# An antibody Fv against an AIG2-like domain

A tyrosine on one of the target's helices offers an antibody both an aromatic ring to lean on and a hydroxyl for hydrogen bonding. The target is a gamma-glutamylcyclotransferase AIG2-like domain-containing protein from Candidatus Pelagibacterales.

Target sequence: MDKLFVYGTLMPNNKNFFILKNILGNWQKAFTFGSVKKIRLEKDFEYDAIIPNSKVDKINGYLLTSFSLKYLWKKLDCYEGKHYQRVITDVYLKNNQKTKAYIYSLKISEL

Starting Fv: VH: QVQLVQSGAEVKKPGASVKVSCKASGYTFTNDGSHWVRQAPGQGLEWMGWIIPRDGDTNYAQKVQGRVTMTADTSTSTAYMDLRSLRSDDTAVYYCARRDLWDAKEVWGQGTTVTVSS VL: DIVMTQTPLSLSVTPGQPASISCKSSQSQDDEDVVMTIYWYLQKPGQPPQLLIYEETERASGVPDRFSGSGSGTDFTLKISRVEAEDVGIYYCMQLHNNTMTFGQGTKVEIK

Modelled complex:
């Protein structure tokens, strides 16, 4: 079953988590490690973005486990936009369980 | 607008099978989930399972696991629910519902009455 | 297995008065691990169910603003600020959990 980790401005005050929450699956609180930078991709809006290959900070978010994801990757890629890339990373659950999941990180070209 | 039209009422004996159809119109369904929900007389709603028509992926409620098969024909935009080894407590109205995989959009069929009696 | 418990099971309301329906999930609230996803449906007499509220608080398209959803943890509430004759029917909560759906037993709302 495919997995997606969701973080940053995809969560509070922008309703993006609640839009994605409608995807049929199991949602759990989770975390990963990386660096988060606030970036301005649009006028008057800042976005959180994980910097690839950086593991400095604990980043809280949500893990979606869903077999619907295999049908939605193209739509998700479009929703996240051209500045982000889908990569695999390690994601941690409350009892120190570790799994691999997709995450949207900032493209290297945007650095 | 999507409309879901279900097959007509069925009367069956215990031990038989029933196959209910659900045809979508005004829309080609390839990336939606098709859900099946039943309602026994005077009772609440009971979820039976869902199918993703594109790949035929299914998930069934534990209570009907092993007795139900859900299929879909994307060329006719029709979903099917086949319930086998019928019992009198399978007497219900059977609804199909279409749910977008991305959006919170739902459309329900009119229901199909299945009566199981000796 | 999850059980969704609704209270009350039946409600008789004077038109124009508020109504409140509670829904409780039997899912263990282990306080950080599980995100509850709750829907509310109305089944009017002789009709299939219709979606009212998705994701605990969000009104479906065309649903009047007199309907509101709230809740946290395992306890959720549907409120109707001012009941109208067209609101008669059976209300169901539903939880999405592990790619399955579990409905509550229903609450019948009638007009006095």
């Amino acid at each position: 079953m495919d997995k997606l980790f969701v973080y940053g401005t995809l969560m509070p005050n922008n309703k993006n988590f609640f839009i994605l929450k409608n995807i049929l699956g199991n949602w759990q609180k989770a975390f990963t490690f990386g660096s988060v930078k606030k970036i301005r991709l649009e006028k008057d809006f800042e976005y959180d973005a994980i910097i690839p290959n950086s593991k400095v900070d604990k980043i809280n978010g949500y893990l979606l486990t869903s077999f619907s994801l295999k049908y939605l990757w193209k739509k998700l890629d479009c929703y996240e936009g051209k500045h982000y890339q889908r990569v695999i990373t390690d994601v941690y659950l409350k009892n120190n369980q570790k799994t691999k999941a997709y995450i949207y990180s900032l493209k290297i070209s945007e650095l | 607008q999507v409309q879901l039209v279900q097959s007509g009422a069925e009367v069956k004996k215990p031990g038989a099978s029933v196959k209910v159809s659900c045809k979508a119109s005004g829309y080609t369904f390839t990336n939606d989930g098709s859900h099946w929900v039943r309602q026994a007389p005077g009772q609440g709603l009971e979820w039976m399972g869902w199918i993703i028509p594109r790949d035929g992926d299914t998930n069934y409620a534990q209570k009907v696991q092993g007795r139900v098969t859900m299929t879909a024909d994307t060329s006719t935009s029709t979903a099917y629910m086949d319930l086998r080894s019928l019992r009198s407590d399978d007497t219900a109205v059977y609804y199909c519902a279409r749910r977008d995989l991305w959006d919170a959009k739902e459309v329900w069929g009119q229901g199909t009455t299945v009566t199981v009696s000796s | 297995d999850i059980v969704m418990t609704q209270t009350p099971l039946s409600l008789s309301v004077t038109p124009g008065q508020p109504a409140s329906i509670s829904c409780k999930s039997s899912q263990s609230q282990d306080d950080e691990d599980v995100v509850m996803t709750i829907y509310w449906y109305l089944q009017k007499p002789g009709q299939p169910p219709q979606l009212l509220i998705y994701e605990e608080t969000e009104r479906a398209s065309g649903v009047p603003d007199r309907f509101s959803g709230s809740g946290s943890g395992t306890d959720f509430t549907l409120k109707i600020s001012r009941v109208e004759a067209e609101d008669v029917g059976i209300y169901y909560c539903m939880q999405l959990h592990n790619n399955t759906m579990t409905f509550g037993q229903g609450t019948k709302v009638e007009i006095k």

All structures and binding effects here come from computation, not experiment. HC and LC mark the antibody's heavy and light chains, each numbered sequentially, and residues without either label belong to the target. Each mutant is compared with the parent, the best design so far.

## CDR-H3 and CDR-L1

With serine in place of HC Arg99, valine in place of HC Ala104 and threonine in place of LC Glu32, does the antibody hold the target as well as before?

Prediction: No, it holds on less well. In the parent, HC Arg99 hydrogen-bonds to the backbone of Asn22, HC Ala104 grazes that residue, and LC Glu32 rests against Lys29. The mutant cannot be placed reliably, and no single change can be blamed.

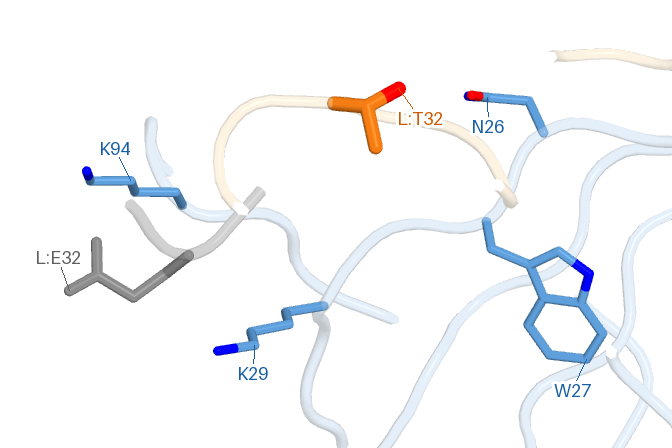
Threonine (orange) in place of LC Glu32 (gray) is overlaid on the parent's pose, with target Asn26, Trp27, Lys29 and Lys94 in blue. The close-ups each come from a single predicted structure, whose polar contacts are dashed; the text goes by what most predictions agree on, which may be fewer bonds.

What happens to binding with serine in place of HC Leu101?

Prediction: It gets weaker. This CDR-H3 leucine lies against Tyr71 and Leu72. The mutant's position is uncertain, but a small polar serine probably covers that hydrophobic patch poorly.

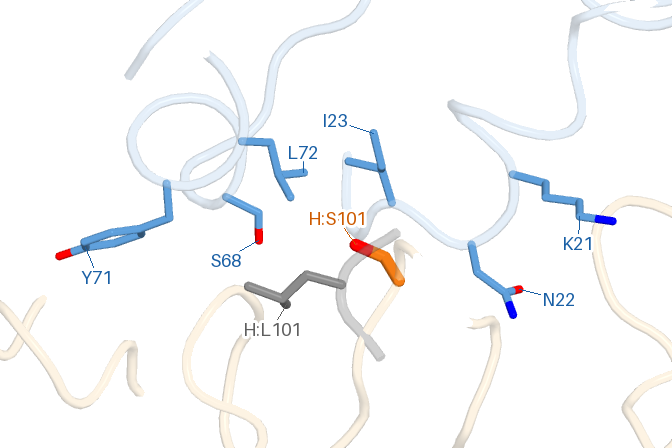
Serine in place of HC Leu101 is shown with target residues including Ser68, Tyr71 and Leu72.

## CDR-H2 beside Tyr71

Does glycine in place of HC Arg54 make the antibody bind better?

Prediction: No, it binds worse. The arginine leans on Tyr71, and the mutant has no dependable binding geometry. Glycine removes the side chain and adds backbone flexibility, either of which could account for the loss.

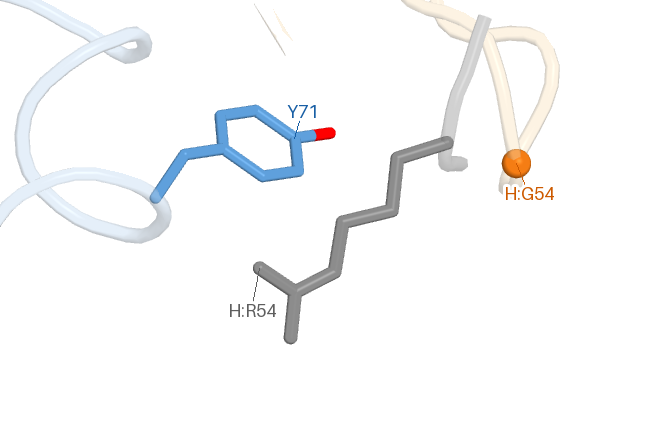
Glycine in place of HC Arg54 is overlaid on the parent's pose beside target Tyr71.

What do aspartate in place of HC Arg54, threonine in place of HC Asp57 and leucine in place of LC Asp30 do to affinity?

Prediction: They reduce it. The replaced residues supply, respectively, packing against Tyr71, a salt bridge to Lys70 and a faint touch on Lys94. The new contacts are uncertain. A short aspartate may cover Tyr71 poorly, but its effect is not isolated.

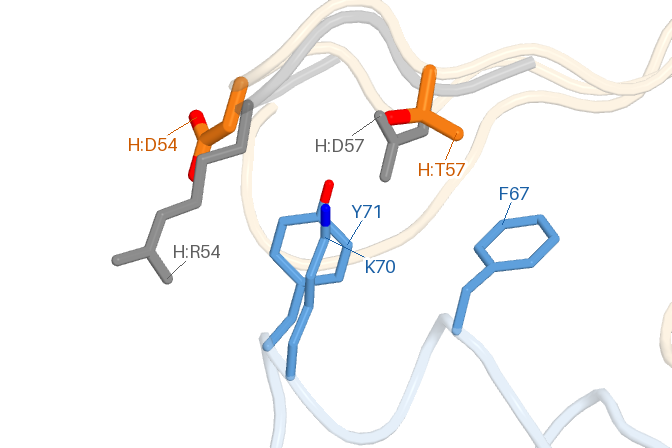
Aspartate in place of HC Arg54 and threonine in place of HC Asp57 are overlaid on the parent's pose near target Phe67, Lys70 and Tyr71.

## The start of CDR-H3 and the Asn22 region

Does leucine in place of HC Asp100 favor or disfavor binding?

Prediction: It disfavors binding. The aspartate has no lasting target contact, and the mutant cannot be positioned with confidence, so contacts do not explain this result.

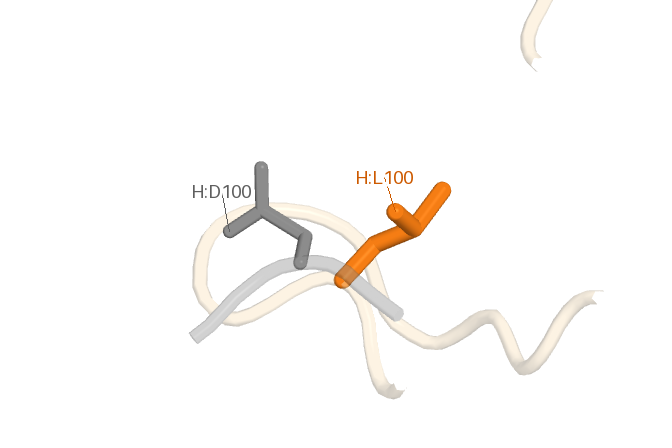
Leucine in place of HC Asp100 is shown with no target residue close enough to draw.

Does a mutant with proline in place of HC Arg99, arginine in place of LC Tyr39 and aspartate in place of LC Glu56 hold on as well as the parent?

Prediction: No, its hold is weaker. In the parent, HC Arg99 and LC Tyr39 hydrogen-bond to Asn22, while LC Glu56 forms a salt bridge with Lys21. No trustworthy arrangement emerges for the mutant. Together the changes plausibly disturb this polar network, since proline cannot donate a hydrogen bond and aspartate has less reach than glutamate.

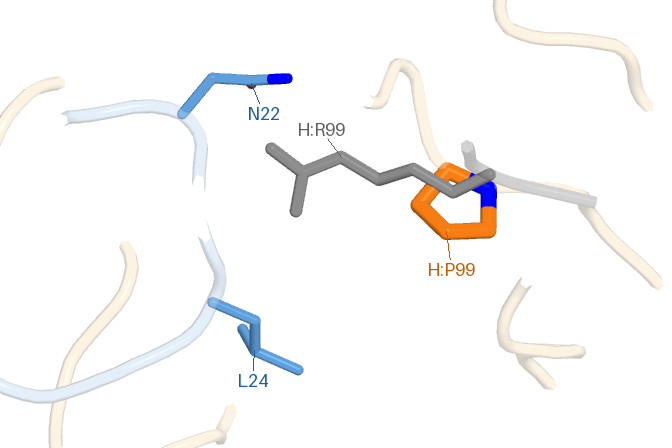
Proline in place of HC Arg99 is overlaid on the parent's pose near target Asn22 and Leu24.

## CDR-H2 and the light-chain loops

How does binding respond to proline in place of HC Asp57?

Prediction: It improves, and this mutant becomes the parent. The aspartate's salt bridge to Lys70 disappears, and proline makes no consistent contact. Elsewhere, LC Asn99 gains a backbone-to-backbone hydrogen bond with Gly25, while LC Asp33 loses one with Lys29. These exchanges do not clearly explain the gain; proline may hold CDR-H2 in a suitable shape.

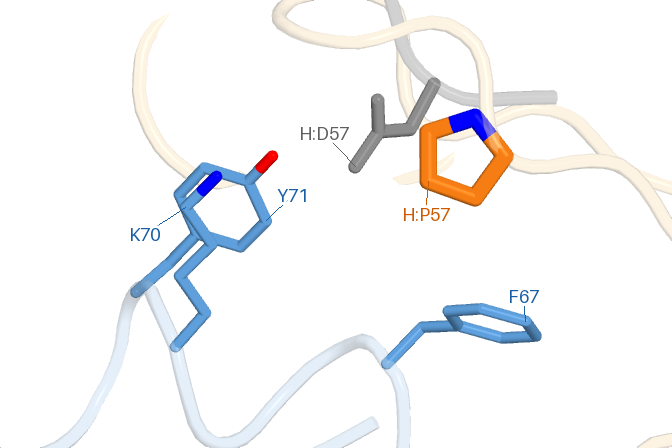
Proline in place of HC Asp57 is shown with target Phe67, Lys70 and Tyr71.

Is binding better with aspartate in place of HC Arg54, valine in place of HC Pro57 and phenylalanine in place of LC Met36?

Prediction: No, it is far worse. The mutant gives up both the arginine lying against Tyr71 and the proline. LC Met36 hydrogen-bonds to Lys21 through its backbone, which phenylalanine could also do in principle. Without a reliable model of the complex or separate tests, the cause remains open.

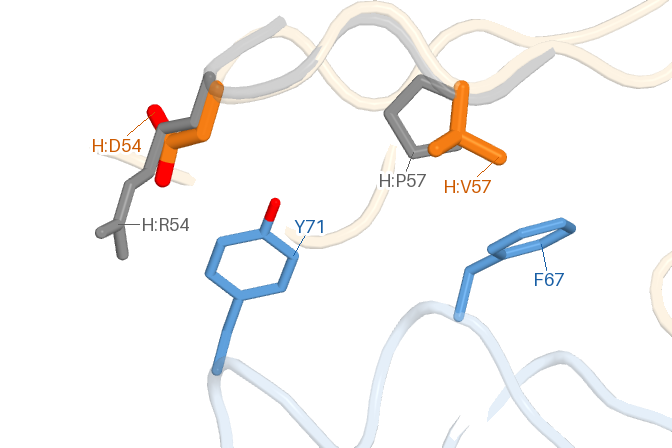
Aspartate in place of HC Arg54 and valine in place of HC Pro57 are overlaid on the parent's pose near target Phe67 and Tyr71.

How is affinity affected by proline in place of HC Asp55, threonine in place of LC Glu32 and aspartate in place of LC Glu55?

Prediction: It falls sharply. HC Asp55 forms a salt bridge with Lys70 and both touches and hydrogen-bonds to Tyr71. LC Glu32 lies against Lys94 in this parent, and LC Glu55 meets Phe18, Lys21 and Asn22, hydrogen-bonding to the asparagine. The mutant's contacts are unresolved. Proline cannot reproduce the carboxylate's interactions, although any of the changes may contribute.

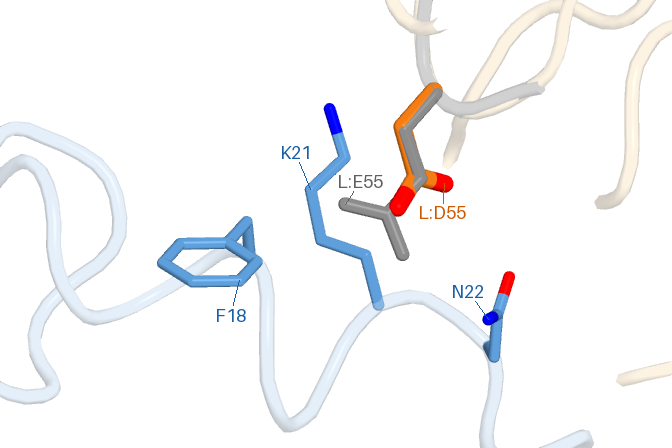
Aspartate in place of LC Glu55 is overlaid on the parent's pose near target Phe18, Lys21 and Asn22.

Is leucine in place of HC Pro57 favorable or unfavorable for binding?

Prediction: It is strongly unfavorable. The proline has no persistent contact to lose, and the mutant settles into no clear position. This fits the idea that proline's backbone constraint matters more here than hydrophobicity.

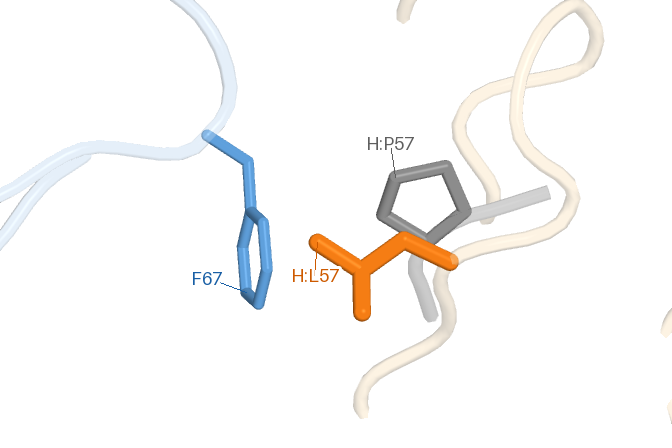
Leucine in place of HC Pro57 is overlaid on the parent's pose beside target Phe67.

## The surface around Leu24 and Leu72

Does the antibody keep its hold with tyrosine in place of HC Leu101?

Prediction: No, it holds on far less well. Leucine sits against Tyr71 and Leu72, whereas the tyrosine's placement is uncertain. Since serine also fares worse, the position seems to prefer a medium-sized, nonpolar side chain.

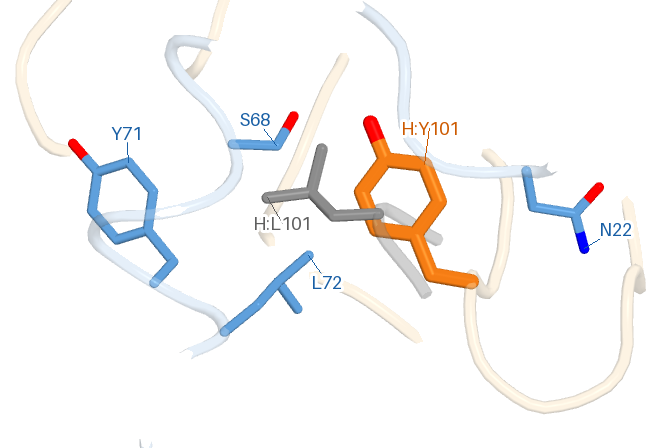
Tyrosine in place of HC Leu101 is overlaid on the parent's pose near target Asn22, Ser68, Tyr71 and Leu72.

What happens to binding with serine in place of HC Gly33?

Prediction: It improves, and the serine is carried forward. Glycine makes no regular contact from this CDR-H1 position, and serine only brushes Leu24. Elsewhere, HC His35 now meets Leu24, LC Asp33 meets Lys29, and LC Asn98 meets Asn26. HC Trp50 leaves Phe67, HC Ile52 leaves Tyr71, and HC Arg99 loses its hydrogen bond to Asn22. The benefit may therefore come indirectly, from a shift in how the antibody sits.

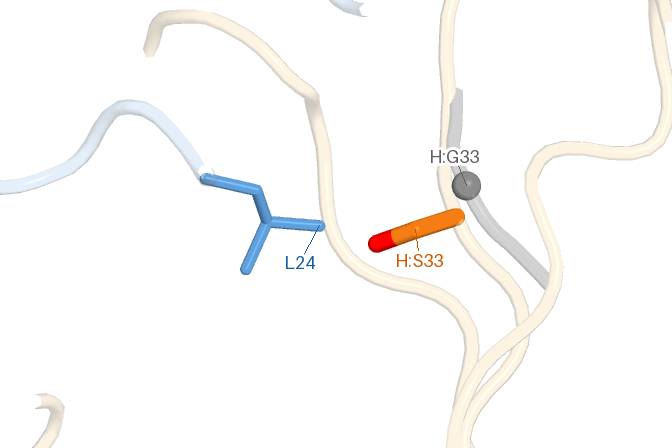
Serine in place of HC Gly33 is shown beside target Leu24.

Do tyrosine in place of HC Leu101, threonine in place of LC Tyr39 and isoleucine in place of LC Glu55 strengthen binding?

Prediction: No, binding is much weaker. HC Tyr101 touches Ser68, Tyr71 and Leu72, as the leucine does in this parent. LC Thr39 makes no stable contact, and LC Ile55 lies against Phe18, Lys21 and Asn22, so both positions lose their hydrogen bonds to Asn22. Contacts elsewhere with Phe17, Ile23 and Leu24 also lapse. Depriving Asn22 of partners is a plausible cost, but the HC tyrosine was already very damaging alone.

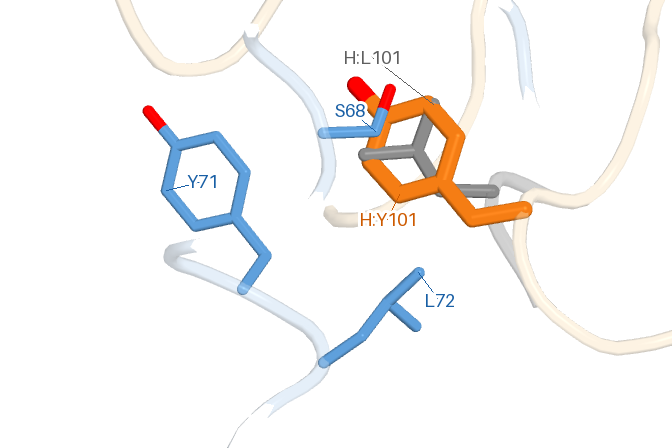
Tyrosine in place of HC Leu101 is shown with target Ser68, Tyr71 and Leu72.

What do methionine in place of HC Trp102, threonine in place of LC Val35 and lysine in place of LC Glu58 do to affinity?

Prediction: They raise it, and all three are kept. Methionine retains the tryptophan's contacts with Ile19, Ile23, Leu72, Lys75 and Leu76, but not Tyr79. Threonine keeps Trp27 and Tyr62 but releases Phe17, and neither residue at LC position 58 steadily touches the target. HC Asp103 gains a salt bridge to Lys75, LC Val34 reaches Tyr62, and LC Leu96 reaches Asn22. Meanwhile, LC Asp33 leaves Lys29 and LC Thr37 loses its hydrogen bond to the Lys21 backbone. Flexible methionine may fit more easily between the helices, but the credit belongs to the combination.

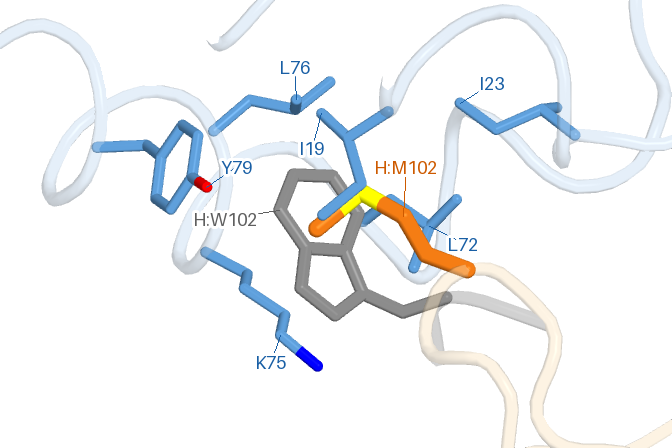
Methionine in place of HC Trp102 is shown with target Ile19, Ile23, Leu72, Lys75, Leu76 and Tyr79.

## The whole interface

The best design carries HC Ser33, HC Pro57, HC Met102, LC Thr35 and LC Lys58. It is predicted to bind far better than the starting Fv, with moderate confidence in the modelled interface.

Final Fv: VH: QVQLVQSGAEVKKPGASVKVSCKASGYTFTNDSSHWVRQAPGQGLEWMGWIIPRDGPTNYAQKVQGRVTMTADTSTSTAYMDLRSLRSDDTAVYYCARRDLMDAKEVWGQGTTVTVSS VL: DIVMTQTPLSLSVTPGQPASISCKSSQSQDDEDVTMTIYWYLQKPGQPPQLLIYEETKRASGVPDRFSGSGSGTDFTLKISRVEAEDVGIYYCMQLHNNTMTFGQGTKVEIK

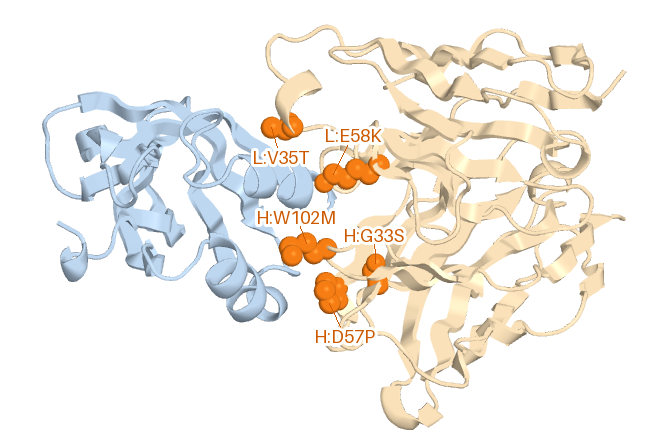
The final complex shows the target in pale blue, the antibody in pale orange and the changed side chains as orange spheres.

The predictions favor nonpolar side chains against the target's helices: leucine at HC 101 against Tyr71 and Leu72, and methionine at HC 102, tested only in combination, among Ile19, Ile23 and Leu76. The rings of HC His35 and HC Trp50 cover Leu24, with serine preferred to glycine at nearby HC 33. In CDR-H2, the models favor a long arginine at HC 54 against Tyr71, a carboxylate at HC 55 for Lys70 and Tyr71, and proline at HC 57, which rests on Phe67 in the final complex.

Polar partners complete the favored interface. LC Tyr39 and LC Glu55 hydrogen-bond to Asn22, HC Asp103 and LC Asp31 pair with Lys75 and Lys29, and LC Asn98 and LC Asn99 bond to the target's backbone. The predictions argue against serine or tyrosine at HC 101, glycine at HC 54, leucine at HC 57 or HC 100, and combinations that strip Asn22 of its light-chain hydrogen bonds.